# Side-chain changes in a minibinder against a HipA subdomain protein

The target is a HipA N-terminal subdomain 1 domain-containing protein from Verrucomicrobiota.

Target sequence: MKKALIYQQGSLAGILEQTEGGTYQFTYTEGYHGEPVSLTMSTEKKMYHFDHFPSFLEGLLPEGERLEAFLKLCKIDRNDYFTQLLTLGEDLVGSLEVYPNYSVNRSNS

Starting binder sequence: DRYFREARILLRKSPKRIAELEAAGRLTKDIIIAAVRLDKHVRFVEANKGKKSDPAVQRDLRKIKVSAPKYRRLLNQ

This is the structural model for those sequences.
């Protein structure tokens, strides 16, 4: 049960959750008026459901020959895309940023 | 951009160094995370080289300026 904050162009766009069934849900935050996180994901529809890891995030994951070393050294399961994303999360390509969304006690800084 | 060119060279040559570190038991997660991040930034800039005025491309170029020296330092520990 994991949540991540998704920022688009420096603004909080929404929250990504991995559900208990291993599927994913993205919810735009109320009042978000920036660019959509994907050309196929209008901000007018507030919630999106994905049976698999969302395609708009797939390009942000480790790949190629470095993937095996990444998984081994970070102790992350090959199918745990959520944790892979969060491990890289604050330094991603393009306009998206991803941060962990821990409980409210994370806000102590 | 000098850092972009140097980052490309570093990524091309560093797999041998990574293999040496792995064989010696010295490959750490910090090293591989830095490698993955730099590789993704370089690939993004290469895929969008015709759009250098795009703020996202400029952001990734600035990230390379920080990331490439960090990766080089980690490889040489």
């Amino acid at each position: 049960m994991k949540k991540a904050l998704i920022y688009q162009q420096g603004s909080l766009a929404g929250i990504l959750e991995q559900t208990e069934g291993g599927t994913y849900q993205f919810t735009y935050t109320e009042g978000y008026h920036g660019e959509p996180v994907s050309l196929t994901m209008s901000t007018e529809k507030k919630m999106y459901h994905f049976d698999h890891f969302p395609s708009f995030l797939e390009g942000l994951l480790p790949e190629g020959e470095r993937l095996e070393a990444f998984l081994k050294l970070c102790k992350i399961d090959r199918n745990d895309y959520f944790t892979q994303l969060l491990t890289l999360g604050e330094d991603l390509v393009g306009s998206l940023e991803v941060y962990p969304n821990y409980s409210v006690n994370r806000s102590n800084s | 951009d000098r850092y972009f060119r140097e980052a490309r060279i570093l990524l091309r040559k560093s797999p041998k160094r990574i293999a040496e570190l792995e064989a010696a038991g010295r490959l750490t997660k910090d090293i591989i995370i830095a490698a993955v991040r730099l590789d993704k930034h370089v690939r993004f800039v290469e895929a969008n080289k015709g759009k250098k005025s795009d703020p996202a491309v400029q952001r990734d170029l600035r990230k390379i300026k920080v990331s490439a020296p960090k990766y080089r330092r980690l490889l040489n520990q």

All structures and shifts in binding described here come from computation, not experiment.

## Helix 2 and its flanking helices

The first candidate combines I32Y and V36P in the binder's helix 2 with K63R in helix 3, and predicted affinity decreases sharply. In the starting design, binder Ile32 rests against target Ala69, Phe70 and Leu73, binder Val36 against target Pro62, Phe70 and Leu88, and binder Lys63 forms a salt bridge with target Asp91. The variant cannot be placed reliably on the target. Proline is a natural suspect because it interrupts a helix's backbone hydrogen bonding, but its effect cannot be separated from the others.

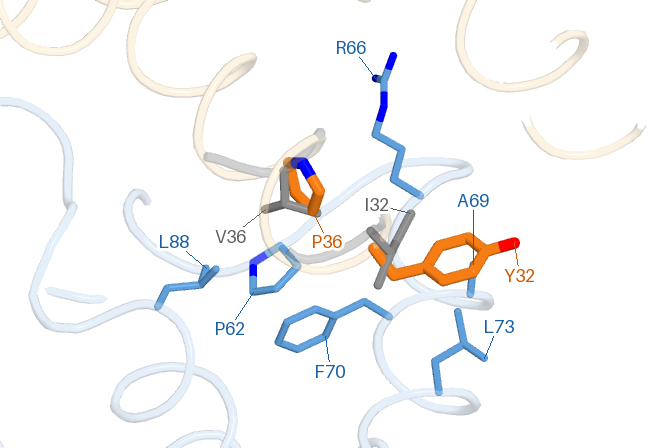
I32Y and V36P laid onto the earlier pose near target Pro62, Phe70, Leu73 and Leu88, with old side chains gray, new ones orange and target residues blue. The close-ups each come from a single predicted structure, whose polar contacts are dashed; the text follows the consensus of the predictions, so the two can differ.

I33L and R37K in helix 2, together with D60E in helix 3, also bring a large decrease in predicted affinity. Originally, binder Ile33 touches target Phe70, Cys74 and Thr87, binder Arg37 lies against target Asp91, and binder Asp60 meets target Val93 while hydrogen bonding to the Gly94 backbone. Each change preserves chemical character but alters shape or reach. With no dependable model of the new complex, the cause stays open.

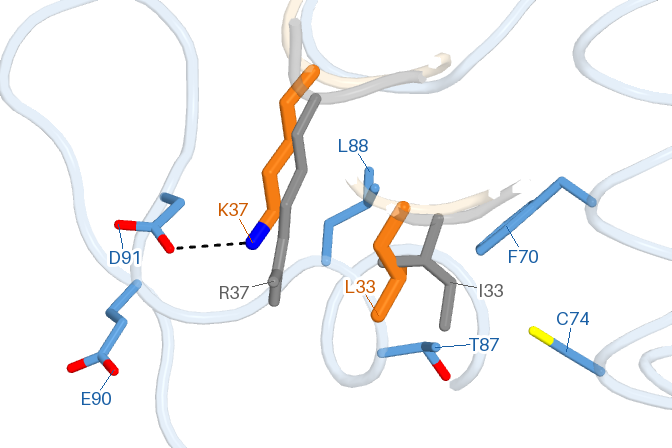
I33L and R37K beside target Phe70, Cys74, Thr87 and Asp91.

With L11V in helix 1, F44L in helix 2 and K63R, predicted affinity decreases. Binder Leu11 makes a backbone hydrogen bond to target Arg66, which valine only grazes. Binder Phe44 covers target Val93 and Gly94, whereas leucine reaches only Val93. Binder Arg63 keeps the salt bridge to target Asp91, contacts Val93 and hydrogen bonds to the backbone of Leu92 and Gly94. The losses at the smaller side chains may outweigh those gains, and the starting design stays in place.

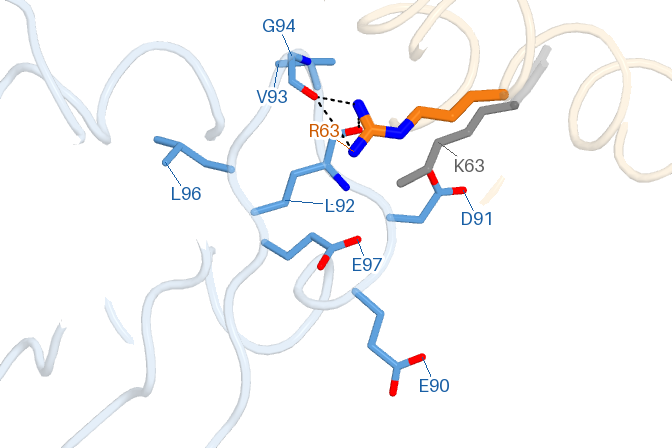
K63R alongside target Asp91, Leu92, Val93 and Gly94.

K29R alone, at the start of helix 2, decreases predicted affinity. The lysine lies across target Leu73 and Cys74, but arginine retains only Cys74, and binder Ile33 loses touch with target Phe70. Since the charge is unchanged, poorer packing is a plausible cause in this setting.

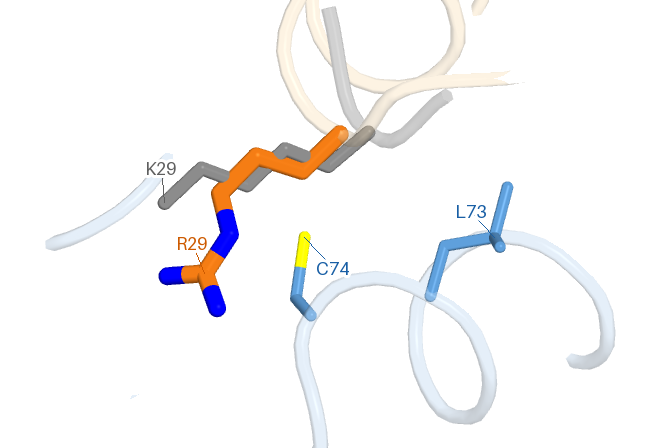
K29R next to target Leu73 and Cys74.

The next candidate combines K29R with H41K in helix 2 and K52L in the following loop, and predicted affinity increases. Binder His41 hydrogen bonds to target Asp91 and leans on both Asp91 and Val93; lysine replaces these contacts with a salt bridge to Asp91. Binder Arg29 this time reaches both target Leu73 and Cys74, while position 52 has no lasting target contact before or after. Elsewhere, binder Arg37 gains target Leu88, and some packing against target Phe70 and Gly94 is lost. The new charge pair is an appealing explanation, although no candidate isolates it. All three changes are carried forward.

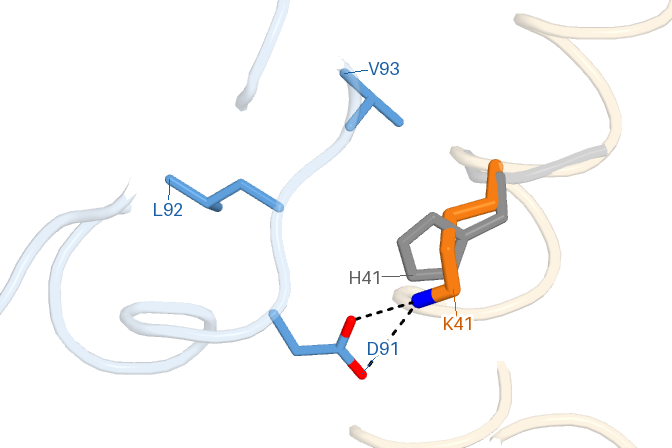
H41K with target Asp91, Leu92 and Val93.

Predicted affinity decreases steeply when I33H is made in helix 2 of the best design so far. The isoleucine sits against target Cys74 and Thr87, and the histidine variant has no trustworthy bound arrangement. A flat, polar ring probably suits this spot less well than an aliphatic side chain does.

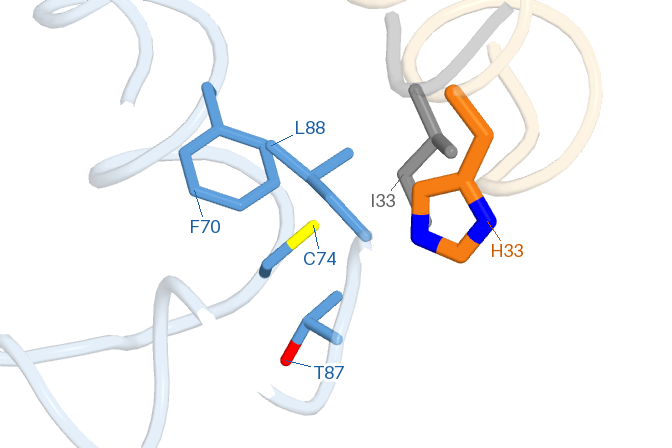
I33H among target Phe70, Cys74, Thr87 and Leu88.

## Along the target loop around Asp91 and Val93

R59S, in helix 3, leads to a decrease in predicted affinity. In the best design so far, binder Arg59 rests against target Ser95, whereas serine makes no persistent contact. It seems too short to reach the loop, and removing a positive charge near the target's acidic residues may also matter.

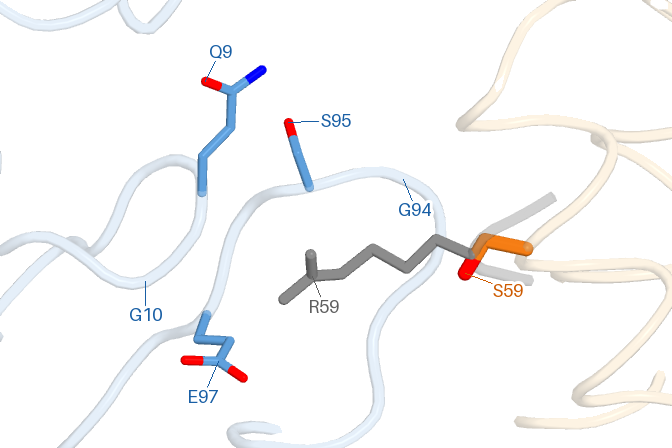
R59S with target Gly94, Ser95 and Glu97.

One position along, D60E increases predicted affinity. Glutamate does what aspartate did, touching target Val93 and hydrogen bonding to the backbone of Gly94, so the local contacts do not explain the gain. The extra methylene may let the binder settle differently: binder Lys40 now reaches target Val93, and binder Glu22 pairs with target Lys72, although binder Arg43 comes near the like-charged target Arg66. D60E is kept. Its earlier appearance with I33L and R37K shows how a poorly performing combination can include a change that helps in another setting.

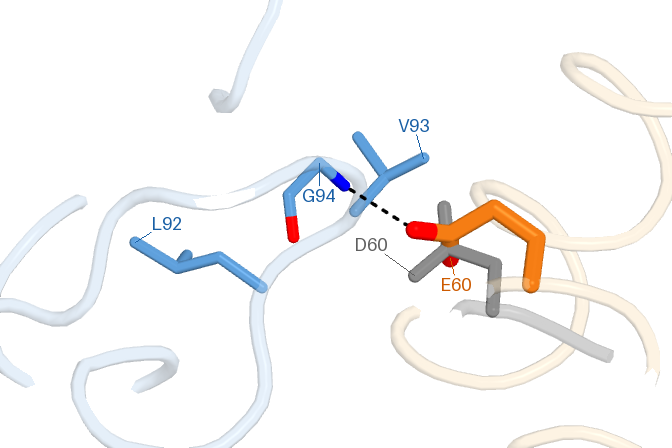
D60E beside target Leu92, Val93 and Gly94.

A large decrease in predicted affinity follows R37H in helix 2. Both arginine and histidine hydrogen bond to the backbone of target Leu88 and lie against Leu88 and Asp91, so these contacts give no clear reason. Histidine is mostly neutral and may complement the acidic loop less well. Among mixed shifts elsewhere, binder Leu11 loses its backbone hydrogen bond to target Arg66, which could contribute.

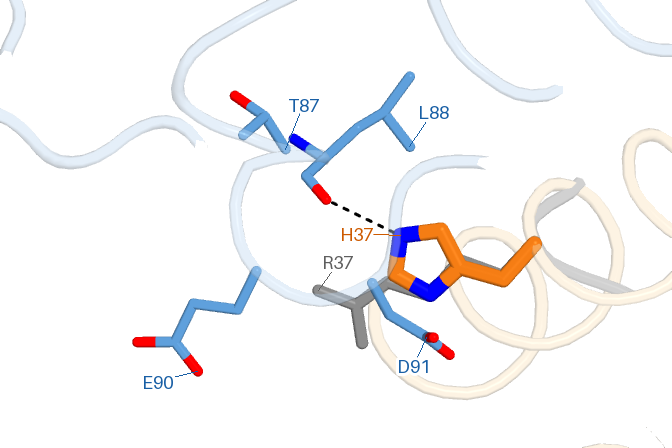
R37H near target Thr87, Leu88, Glu90 and Asp91.

F44Y, farther along helix 2, leaves predicted affinity about the same. Either ring rests on target Val93, and the added hydroxyl finds no partner on the target. The shared aromatic surface appears to be what counts here, and the binder keeps Phe44.

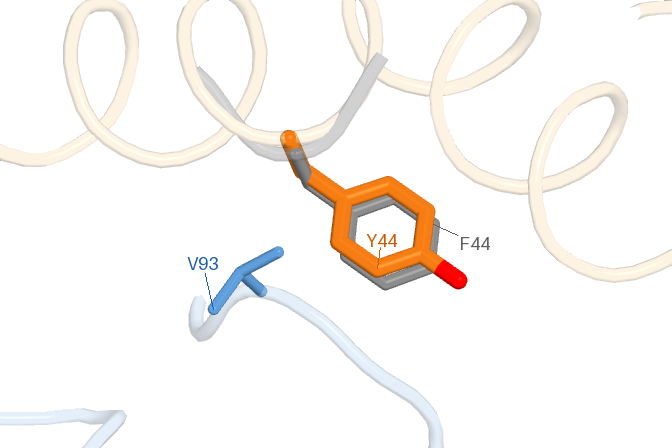
F44Y next to target Val93.

## Around the target helix from Arg66 to Cys74

With I32W in helix 2, predicted affinity decreases greatly. Tryptophan keeps the isoleucine's contacts with target Ala69, Phe70 and Leu73 and adds a hydrogen bond to the Arg66 backbone. However, the salt bridge from binder Glu22 to target Lys72 disappears, and binder Arg29 shifts from target Leu73 to Cys74. The bulky indole may be displacing its neighbours, at a cost that the hydrogen bond cannot repay.

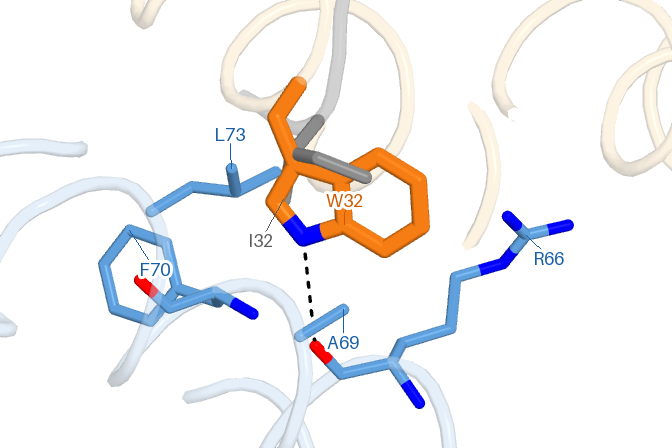
I32W facing target Arg66, Ala69, Phe70 and Leu73.

T28V, in the loop leading into helix 2, produces an increase in predicted affinity. Threonine only brushes target Leu73, while valine, with a methyl in place of the hydroxyl, settles against it. A nonpolar group of similar size is probably a better match for that leucine. Binder Leu11 and Val36 also gain packing against target Arg66, as does binder Lys40 against target Leu61. In exchange, binder Leu27 and Arg29 give up their packing on target Leu73, and binder Glu22 its salt bridge. Val28 joins the best design so far.

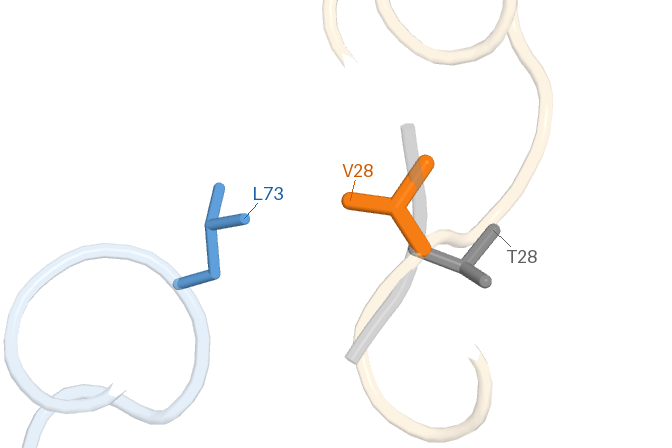
T28V beside target Leu73.

In helix 1, L11K decreases predicted affinity by a wide margin. Binder Leu11 by now both lies against target Arg66 and makes a backbone hydrogen bond to it, whereas lysine holds no stable contact. Binder Lys40 also loses its packing against target Leu61. Repulsion between the new lysine and the target's arginine is a reasonable inference, along with the loss of leucine's nonpolar surface.

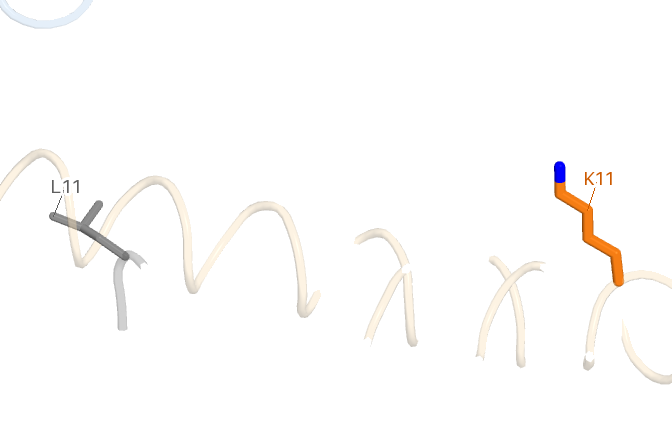
L11K, with the old binder laid onto the new pose and no target residue drawn.

The candidate carrying L11D, R29N and K41F shows a large decrease in predicted affinity as well. Beforehand, binder Leu11 engages target Arg66, binder Arg29 only skims target Leu73, Cys74 and Thr87, and binder Lys41 pairs with target Asp91. No reliable placement emerges for the variant. Phenylalanine cannot form that salt bridge, and aspartate is a poor mimic of leucine, but the blame cannot be assigned to any one change.

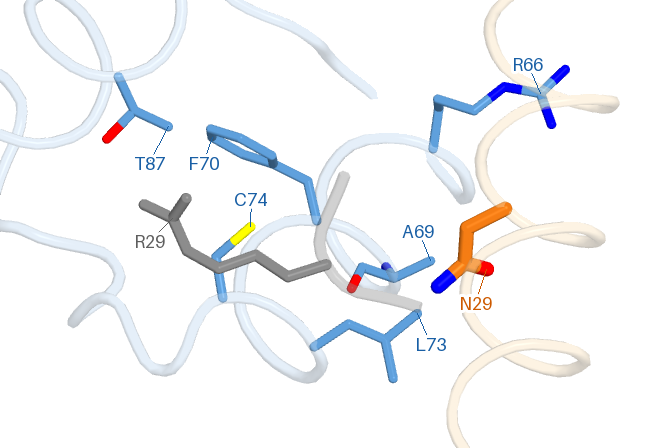
R29N laid onto the earlier pose, near target Leu73, Cys74 and Thr87.

When I32Y is tried by itself, predicted affinity decreases sharply. Like tryptophan, tyrosine preserves the contacts with target Ala69, Phe70 and Leu73 and hydrogen bonds to the Arg66 backbone. Meanwhile, binder Leu11 loses its own hydrogen bond to that arginine. The two aromatic results suggest a site sized for a compact side chain, and they mean that proline need not have been the only problem in the first candidate.

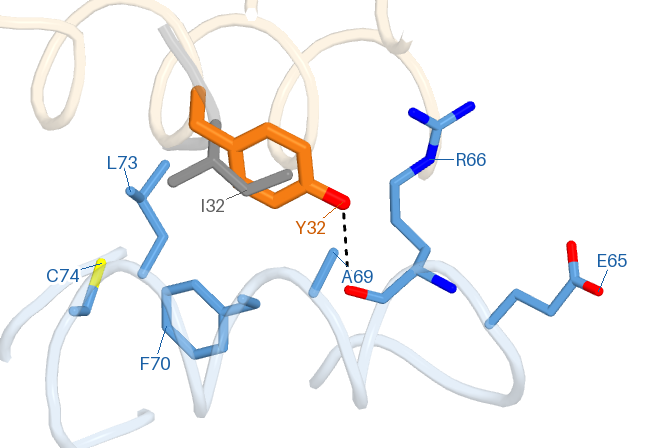
I32Y among target Arg66, Ala69, Phe70 and Leu73.

Predicted affinity is essentially unchanged by V36A, in the middle of helix 2. Alanine retains the valine's contacts with target Pro62 and Phe70 but no longer reaches Arg66 or Leu88. Binder Arg43 gains packing and a salt bridge with target Glu63, which may offset the lost surface. Val36 stays.

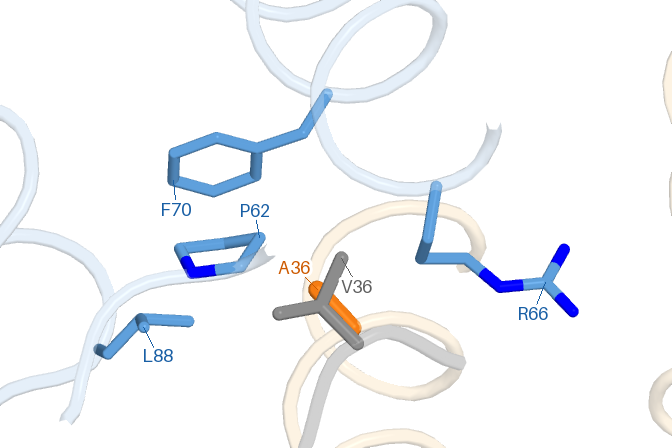
V36A with target Pro62, Arg66, Phe70 and Leu88.

## The interface as a whole

The best design overall carries T28V, K29R, H41K, K52L and D60E. Its predicted affinity is far higher than that of the starting design, and its interface is modelled with confidence.

Final binder sequence: DRYFREARILLRKSPKRIAELEAAGRLVRDIIIAAVRLDKKVRFVEANKGKLSDPAVQRELRKIKVSAPKYRRLLNQ

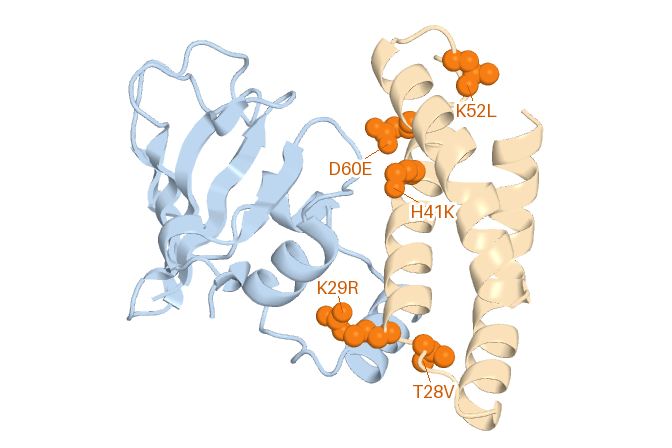
The whole final complex, with the target pale blue, the binder pale orange and the side chains that differ from the start as orange spheres.

Against the target's largely nonpolar surface of Pro62, Ala69, Phe70, Leu73, Cys74 and Leu88, the predictions favor compact aliphatic side chains on the binder: Val28, Ile32, Ile33, and valine or alanine at 36. They also favor binder Leu11 beside target Arg66, which pairs with binder Asp39.

Near target Asp91, the preference is for long, positive side chains, with arginine at binder position 37 and, less certainly, lysine at 41. Target Val93 and Gly94 are best met by phenylalanine or tyrosine at binder position 44, arginine at 59 and glutamate at 60, with binder Lys63 hydrogen bonding to the loop's backbone. Binder Lys40 bonds to the backbone of target Gly59 and Leu61 and pairs with Glu63, although neither it nor binder Asp39 is ever varied.

The predictions argue against large aromatics at binder position 32, histidine at 33 or 37, lysine at 11 and serine at 59, while proline within helix 2 remains suspect on general grounds. On this target, they favor a side chain that fits over a bulkier one that adds a hydrogen bond.